Designing a nanobody against a MoaD/ThiS family protein

An aspartate on a short helix stands out on the face of this target, a MoaD/ThiS family protein from Robiginitomaculaceae. Several residues of our starting nanobody gather around it.

The target sequence is: MQNIQVEFFGRISDRMGSKRFCDLDSAGMTVGQLRARLANDYEYDELLKPSIRPVINDVMVPEDTVISSQDRVAFFSPLSGG

The starting nanobody is: EVQLVESGGGLVQAGGSLRLSCVASGIGASLKVMAWYRQPPGNERDWVATIGRRSTYYADSVKGRFTVSRDNAKNTLYLQMNSLEPEDTATYYCWDELRNIWGQGTLVTVSS

Co-folded model of the target and the binder:
């Protein structure tokens, strides 16, 4: 089983912290599956908001993008207006 | 193993209502993080709503008109659609986001 570093930016980092190491399933998983797992396991539905943007290797990606073991994964919440 | 089956679609006049169902079956079927998407004819799938453990989120175009809910005892996800408009015409899909499993879809046609 491989793991990856996942980073959290903006308001969501208050609950998730700035980074976590997460195990990848050996069959692979998409960034959307990872988000859903984190939201479920940490009971933090905020990660499911459409404004939370998944990023792999500094590029915004669709939720169906498959994560590889060498990828850098991040989730960004928007900054408050104002 | 887990399968999703949508039902409840049909023809309805503008201003009307429909309730869609999505039943999850199979070993380990339980509803956790679920979503509704729709695909208008000739277009890509658009996000409609997401339901997590305690929260729901809606696309701006359906806010106030659509309500997602679930019955965990029946492993069933619902989409209540009120004040339907012709632009709501689409095939509606439920999605188990955690498992990345899609249903087959149910067609909703809204006539003026």
């Amino acid at each position: 089983m491989q793991n990856i570093q996942v980073e959290f930016f903006g308001r969501i980092s208050d609950r998730m912290g700035s980074k976590r190491f997460c195990d990848l399933d050996s069959a692979g998983m998409t960034v959307g599956q990872l988000r859903a797992r984190l939201a479920n396991d940490y009971e933090y539905d905020e990660l499911l908001k459409p404004s939370i943007r998944p990023v792999i290797n500094d590029v915004m990606v669709p939720e169906d993008t498959v994560i590889s073991s060498q990828d850098r994964v991040a989730f960004f919440s928007p900054l408050s207006g104002g | 193993e887990v399968q999703l089956v949508e039902s409840g679609g049909g023809l309805v006049q503008a201003g009307g209502s429909l309730r869609l169902s999505c039943v999850a079956s199979g070993i380990g079927a339980s509803l956790k993080v679920m979503a509704w998407y729709r695909q208008p004819p000739g277009n890509e799938r658009d996000w409609v709503a997401t339901i997590g453990r305690r929260s729901t989120y809606y696309a701006d175009s359906v806010k106030g008109r659509f309500t997602v809910s679930r019955d965990n005892a029946k492993n069933t996800l619902y989409l209540q659609m009120n004040s339907l408009e012709p632009e709501d015409t689409a095939t509606y899909y439920c999605w188990d986001e955690l498992r990345n499993i899609w249903g087959q879809g149910t067609l909703v046609t809204v006539s003026s």

All structures and binding outcomes here are computer predictions, not measurements. Numbering is sequential along each chain, with no antibody scheme.

That aspartate is D45, and the nanobody's CDR2 loop hydrogen-bonds to it. CDR1 and CDR3 lie against a target helix bearing Q33, A36, R37 and N40. Each trial mutates the best nanobody so far, called the current lead, and is compared with it.

What happens with K to V at position 32 in CDR1 and L to Y at position 98 in CDR3? The pair is predicted to strengthen binding and becomes the current lead. The lysine only grazes the target's N40, whereas valine rests against it. Tyrosine keeps leucine's contacts with the target's Q33, A36 and R37 and also reaches N40. Better coverage of this helix may help, but neither mutation can be credited alone.

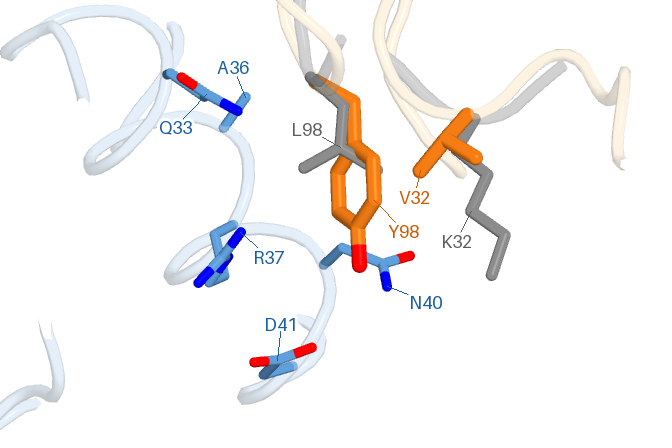
L to Y at 98 and K to V at 32 near the target's A36, R37 and N40, with old side chains gray, new ones orange and target residues blue. Here and below, any dashes link polar atoms that lie close in one sampled model; the description keeps to bonds found in a majority of the models.

How about V to L at position 32, V to I at 33, S to N at 55 and Y to L at 57? The modelled interaction gets much weaker, with no reliable placement of the nanobody. In the current lead, the valines touch the target's A36, N40 and L48, while the serine and tyrosine hold D45. Any of these changes could be responsible.

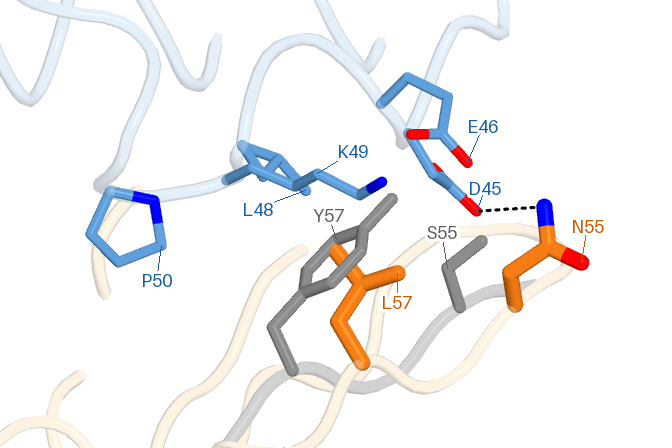
Y to L at 57 and S to N at 55 beside the target's D45, L48, K49 and P50.

What does E to D at position 97 in CDR3 do? It is predicted to be very harmful, and the binding geometry becomes uncertain. The glutamate lies on the target's G32 and A36 and forms a salt bridge with R35, though it sits near the negative E63. Aspartate keeps the charge but may be too short for those contacts.

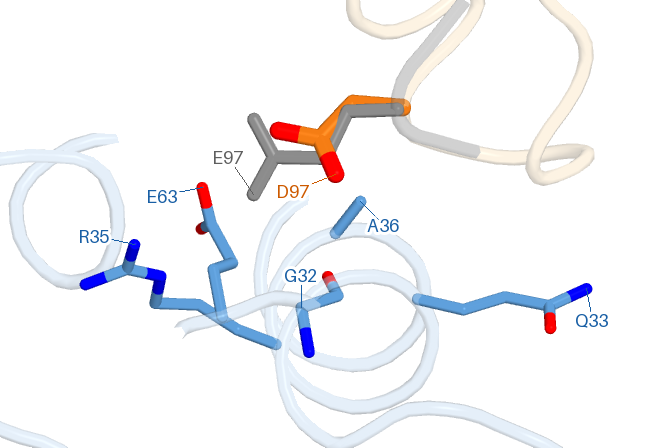
E to D at 97 among the target's G32, R35, A36 and E63.

And Y to Q at position 57 in CDR2? This ranks far worse, yielding no trustworthy complex. The tyrosine hydrogen-bonds to the backbone of the target's D45 and spreads over L48, K49 and P50. Glutamine can donate a hydrogen bond, but probably cannot replace that broad surface.

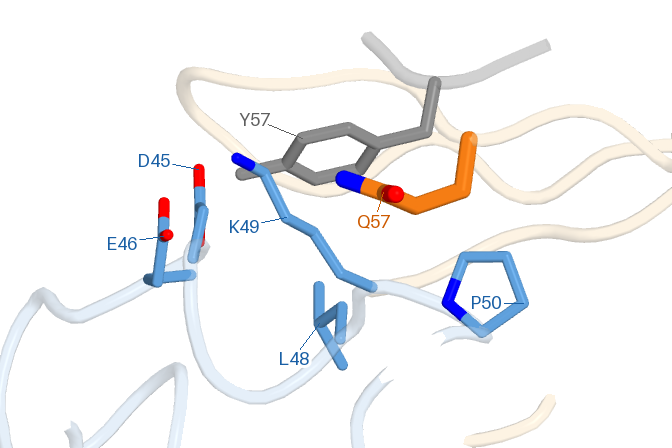
Y to Q at 57 beside the target's D45, L48, K49 and P50.

What follows from E to M at position 97? Binding is predicted to strengthen greatly, making this the current lead. Methionine still covers the target's G32 and A36, giving up the salt bridge to R35 but removing the negative charge near E63. The nanobody's Y98 also gains hydrogen bonds to the target's R37 and D41. A long, uncharged side chain seems worth more here than the ion pair.

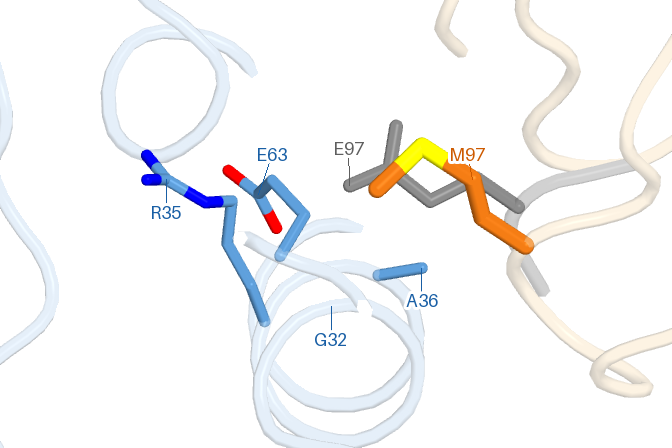
E to M at 97 with the target's G32, R35, A36 and E63.

Does S to A at position 55 in CDR2 matter? It is predicted to be harmless, ranking about level, so the serine stays. Alanine loses the hydroxyl's hydrogen bond to the target's D45 but keeps the backbone bond and the packing. The hydroxyl appears dispensable.

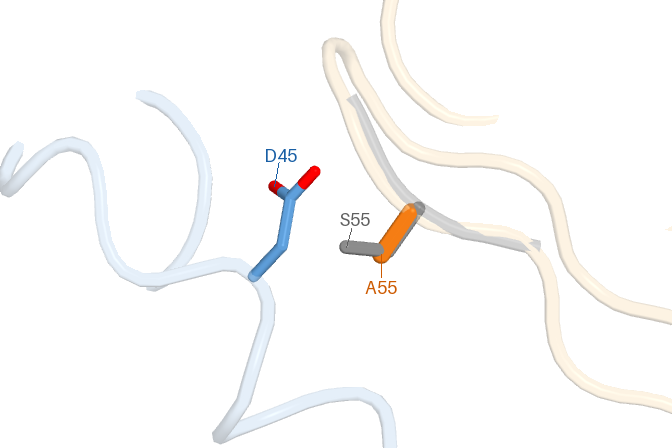
S to A at 55 next to the target's D45.

What about Y to L at position 57 by itself? It is computed to be strongly unfavorable. Leucine still touches the target's L48 and K49 but loses P50 and the hydrogen bond to D45. The nanobody's M97 also leaves the target's G32 and A36, suggesting that the ring helps seat the whole binder in this design.

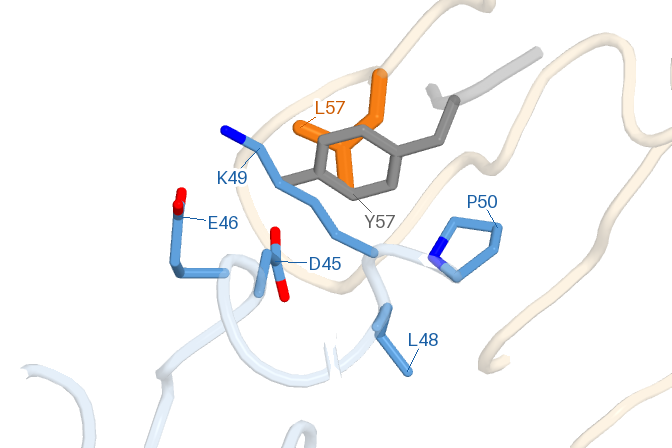
Y to L at 57 beside the target's D45, L48, K49 and P50.

How does R to K at position 53 in CDR2 fare? The modelled interaction is essentially unchanged, and the arginine is retained. Lysine keeps the backbone hydrogen bond to the target's D45 while losing the contact with N40 and the salt bridge to E43. Those side-chain contacts apparently contribute little here.

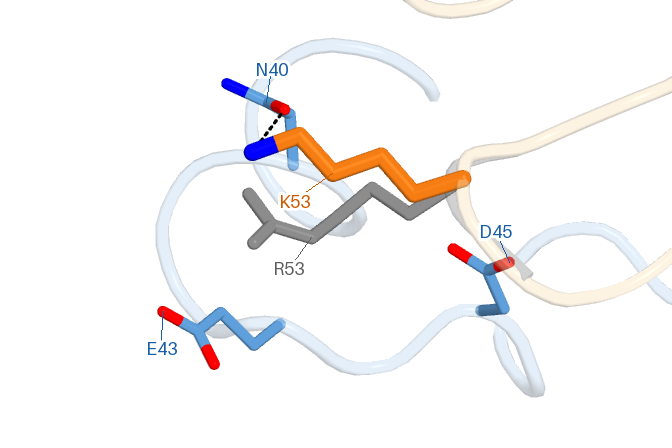
R to K at 53 near the target's N40, E43 and D45.

What comes of M to T at position 97? It is predicted to weaken binding sharply. Threonine only skims the target's G32 and A36, where methionine packs, and the nanobody's Y98 loses its backbone bond to the target's R37. Removing the charge is evidently not enough, and reach seems to matter too.

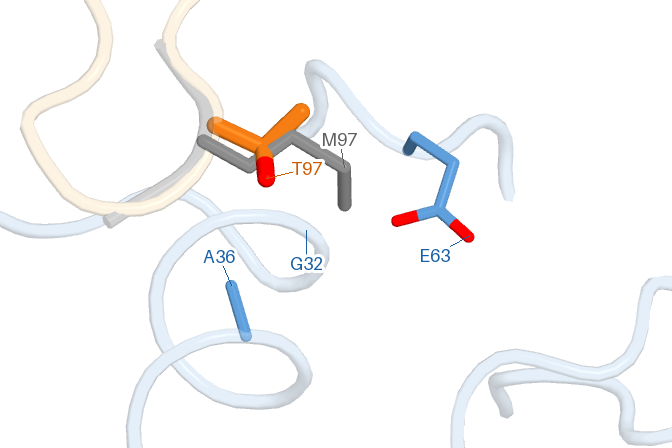
M to T at 97 with the target's G32, A36 and E63.

Now take V to F at position 33, G to I at 52, R to L at 53 and N to G at 100: what happens? The set ranks far worse and has no dependable bound position. It adds bulk where the valine meets the target's A36 and L48 and where the glycine skirts D45, and removes side chains touching E43 and Q33. Crowding is plausible, but the effects cannot be separated.

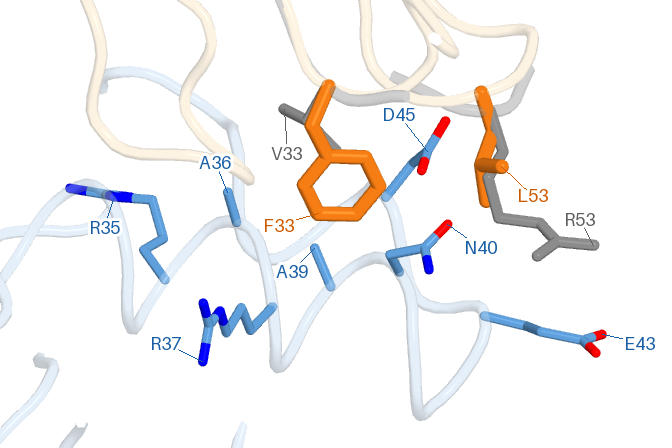
R to L at 53 and V to F at 33, laid onto the earlier design's pose, near the target's A36, N40, E43 and D45.

What is the effect of G to D at position 52 in CDR2? It is predicted to be very harmful, leaving the arrangement of the complex in doubt. Glycine lies just within reach of the target's D45 and L48. Aspartate may crowd that gap, repel D45 or distort the loop.

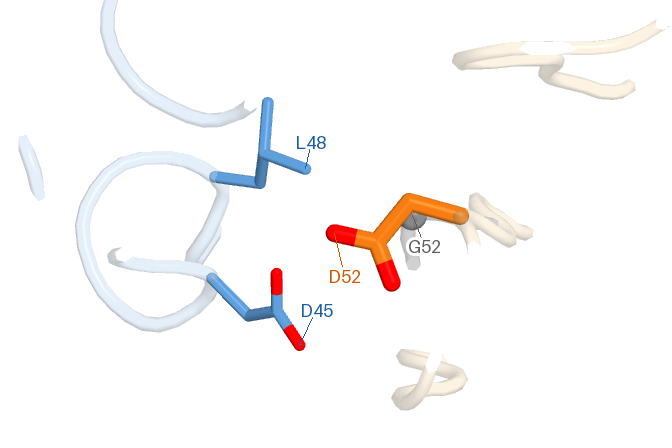
G to D at 52 facing the target's D45 and L48.

How about Y to D at position 98? The modelled interaction gets far weaker. Aspartate forms a salt bridge with the target's R37, but loses tyrosine's packing on N40 and its hydrogen bonds to R37 and D41. The new ion pair seems a poor exchange for a larger, less polar side chain.

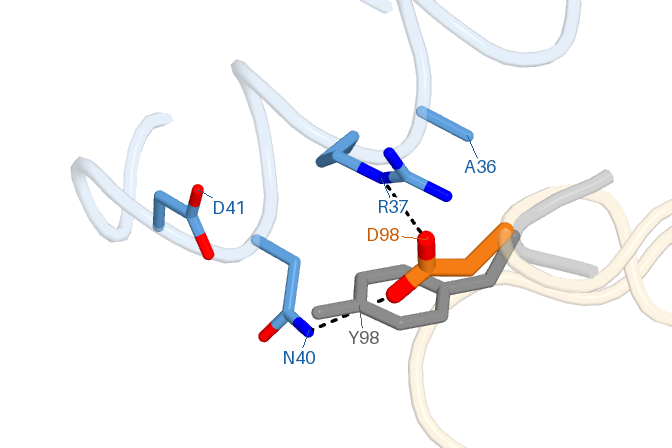
Y to D at 98 near the target's R37, N40 and D41.

What results from V to Y at position 33, Y to L at 57, M to I at 97 and N to T at 100? The combination is computed to be highly unfavorable, and no convincing complex emerges. The replaced residues touch both the target's A36 helix and its stretch from D45 to P50. The leucine is already costly alone in this lead, so we learn little about the others.

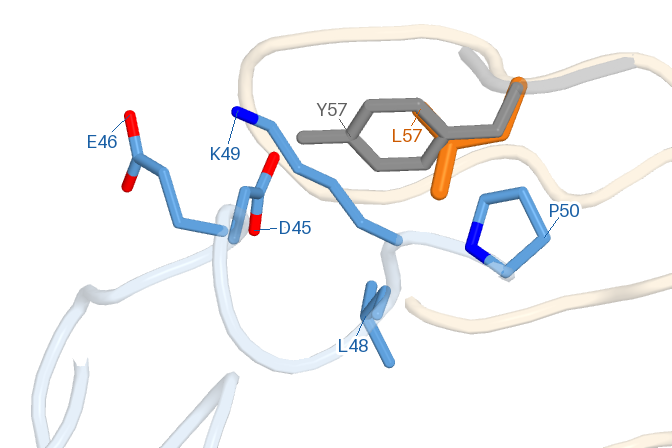
Y to L at 57, laid onto the earlier design's pose, beside the target's D45, L48, K49 and P50.

And V to T at position 33, R to K at 54, M to E at 97 and Y to M at 98? Together they are predicted to weaken binding greatly. The threonine and lysine keep their predecessors' contacts, while methionine at 98 lacks the hydrogen bonds to the target's R37 and D41. Glutamate again pairs with the target's R35 and approaches E63. Its earlier showing makes it a likely contributor.

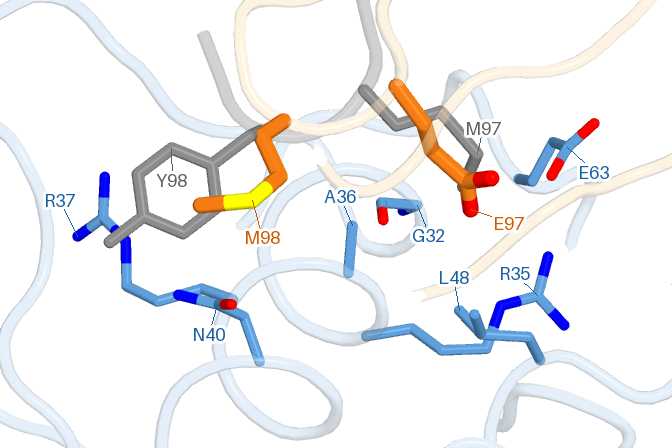
Y to M at 98 and M to E at 97 near the target's R35, A36, R37 and E63.

What do T to V at position 50, R to K at 53, R to K at 54 and Y to L at 57 do? This CDR2 set is predicted to be helpful and becomes the current lead. Valine rests on the target's L48, as threonine does. Both lysines form salt bridges with the target's E43 and keep their backbone bonds to D45. Leucine lies on the target's E46 and K49, leaving L48 and P50, and the nanobody's M97 moves onto L48.

Why does leucine at 57 fare differently this time? The binder may sit in a shifted position, with L48 covered by other nonpolar side chains, although no single mutation can take the credit.

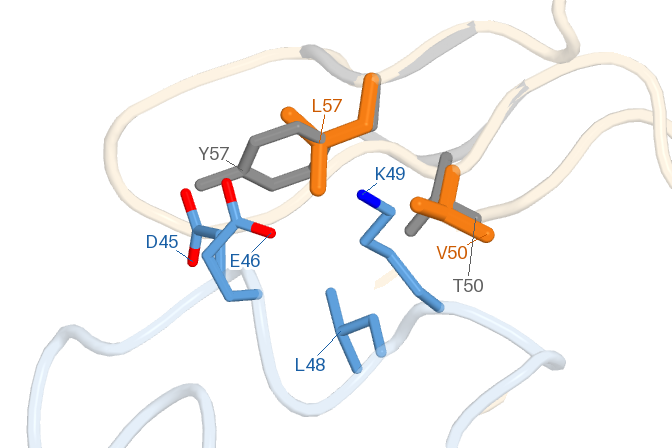
Y to L at 57 and T to V at 50, with the old binder laid onto the new pose, beside the target's D45, E46, L48 and K49.

What happens with Y to L at position 98, restoring the original residue? The modelled interaction gets stronger, and this is now the current lead. Leucine keeps the backbone bond to the target's Q33 and the packing on A36 and R37, but gives up N40. The contacts do not explain the gain. The first trial's benefit may have come from its valine, or the preference here may depend on the rest of the binder.

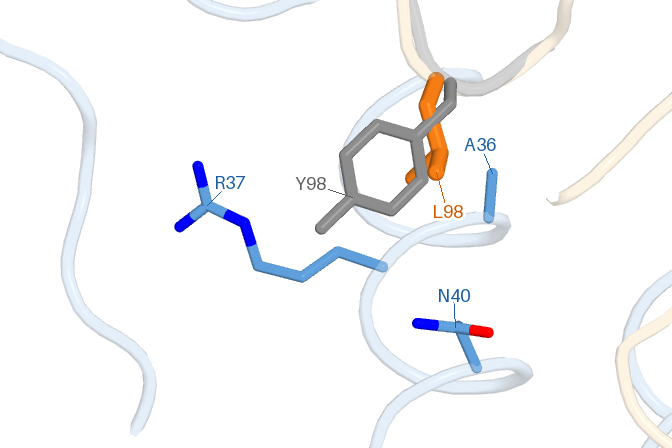
Y to L at 98 against the target's A36, R37 and N40.

How do S to K at position 55 and L to R at 57 fare? They rank far worse, although both form salt bridges with the target's E46. The serine's side-chain bond to the target's D45 disappears, as does packing by the nanobody's V33 and K53 on the target's N40 and E43. Additional positive charge near the target's K49 might offset the new pairings.

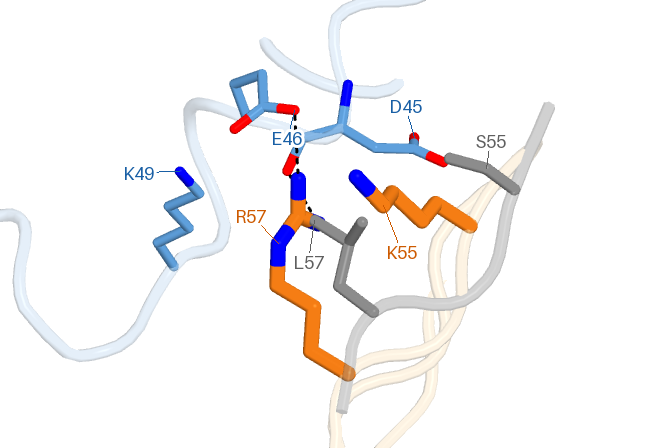
L to R at 57 and S to K at 55 near the target's D45, E46 and K49.

What about L to F at position 98 with R to F at 99? The pair is predicted to be very harmful. Phenylalanine at 98 keeps leucine's contacts and adds the target's N40, while position 99 only brushes Q33 either way. The contacts offer no clear cause, and either mutation could be responsible.

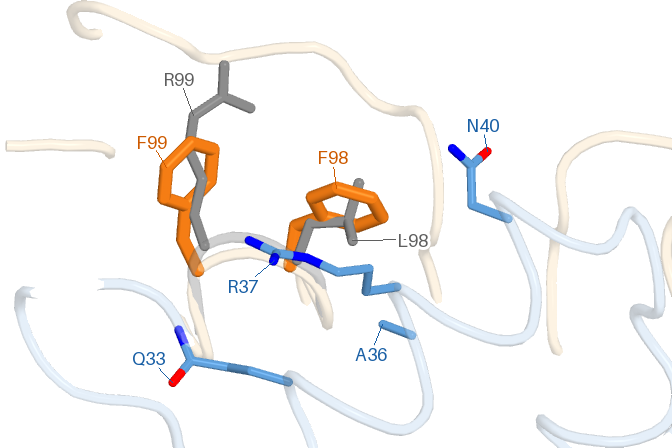
L to F at 98 and R to F at 99 beside the target's Q33, A36, R37 and N40.

Does R to K at position 99 in CDR3 make a difference? Predicted binding stays about the same, so the arginine remains. Both side chains are positive and make only glancing contact with the target's Q33, which fits a peripheral role.

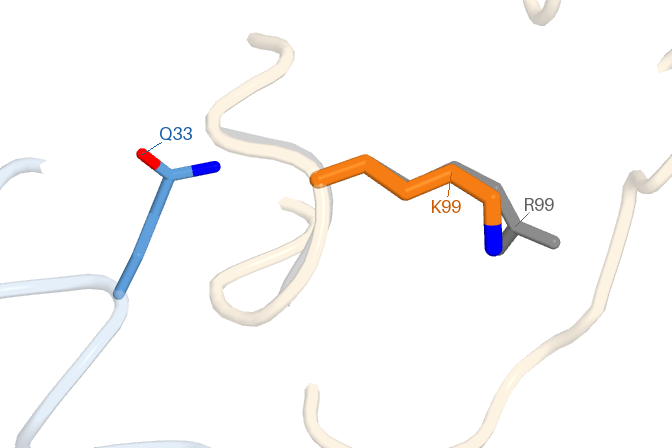
R to K at 99 near the target's Q33.

The best design overall carries V32, V50, K53, K54, L57 and M97 in place of the starting residues. It ranks far better than the start, and its interface is predicted with confidence.

Its sequence is: EVQLVESGGGLVQAGGSLRLSCVASGIGASLVVMAWYRQPPGNERDWVAVIGKKSTLYADSVKGRFTVSRDNAKNTLYLQMNSLEPEDTATYYCWDMLRNIWGQGTLVTVSS

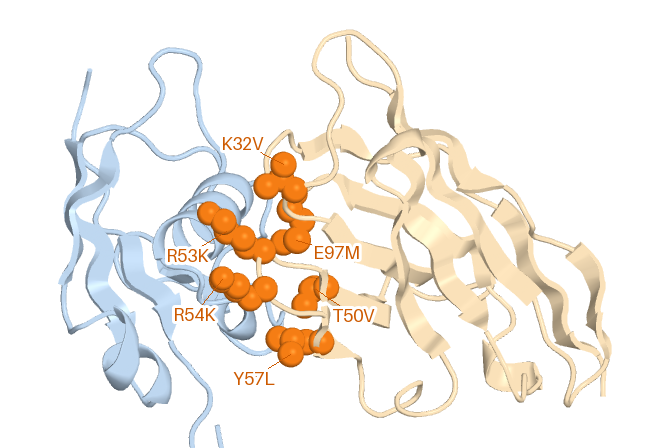
The whole final complex, with the target pale blue, the binder pale orange and side chains that differ from the start as orange spheres.

What, then, does this target want? The predictions favor nonpolar cover over its A36, R37 and L48, supplied by the nanobody's V33, V50, M97 and L98. Position 97 does best with a long, uncharged side chain, and position 98 with leucine in the final setting. The nanobody's W47 and N100 add contacts with the target's P50 and Q33. In CDR2, the favored designs keep glycine at 52, backbone hydrogen bonds from 53 through 55 to the target's D45, a small residue at 55 and positive side chains near the target's E43. Position 57 favors tyrosine in the earlier loop, and accepts leucine alongside V50, K53 and K54.

The predictions argue against acidic residues at nanobody positions 52, 97 and 98, short side chains at 97, and the lysine and arginine pair at 55 and 57. An added salt bridge is no guarantee of better modelled binding here, so judge each one by the packing it displaces.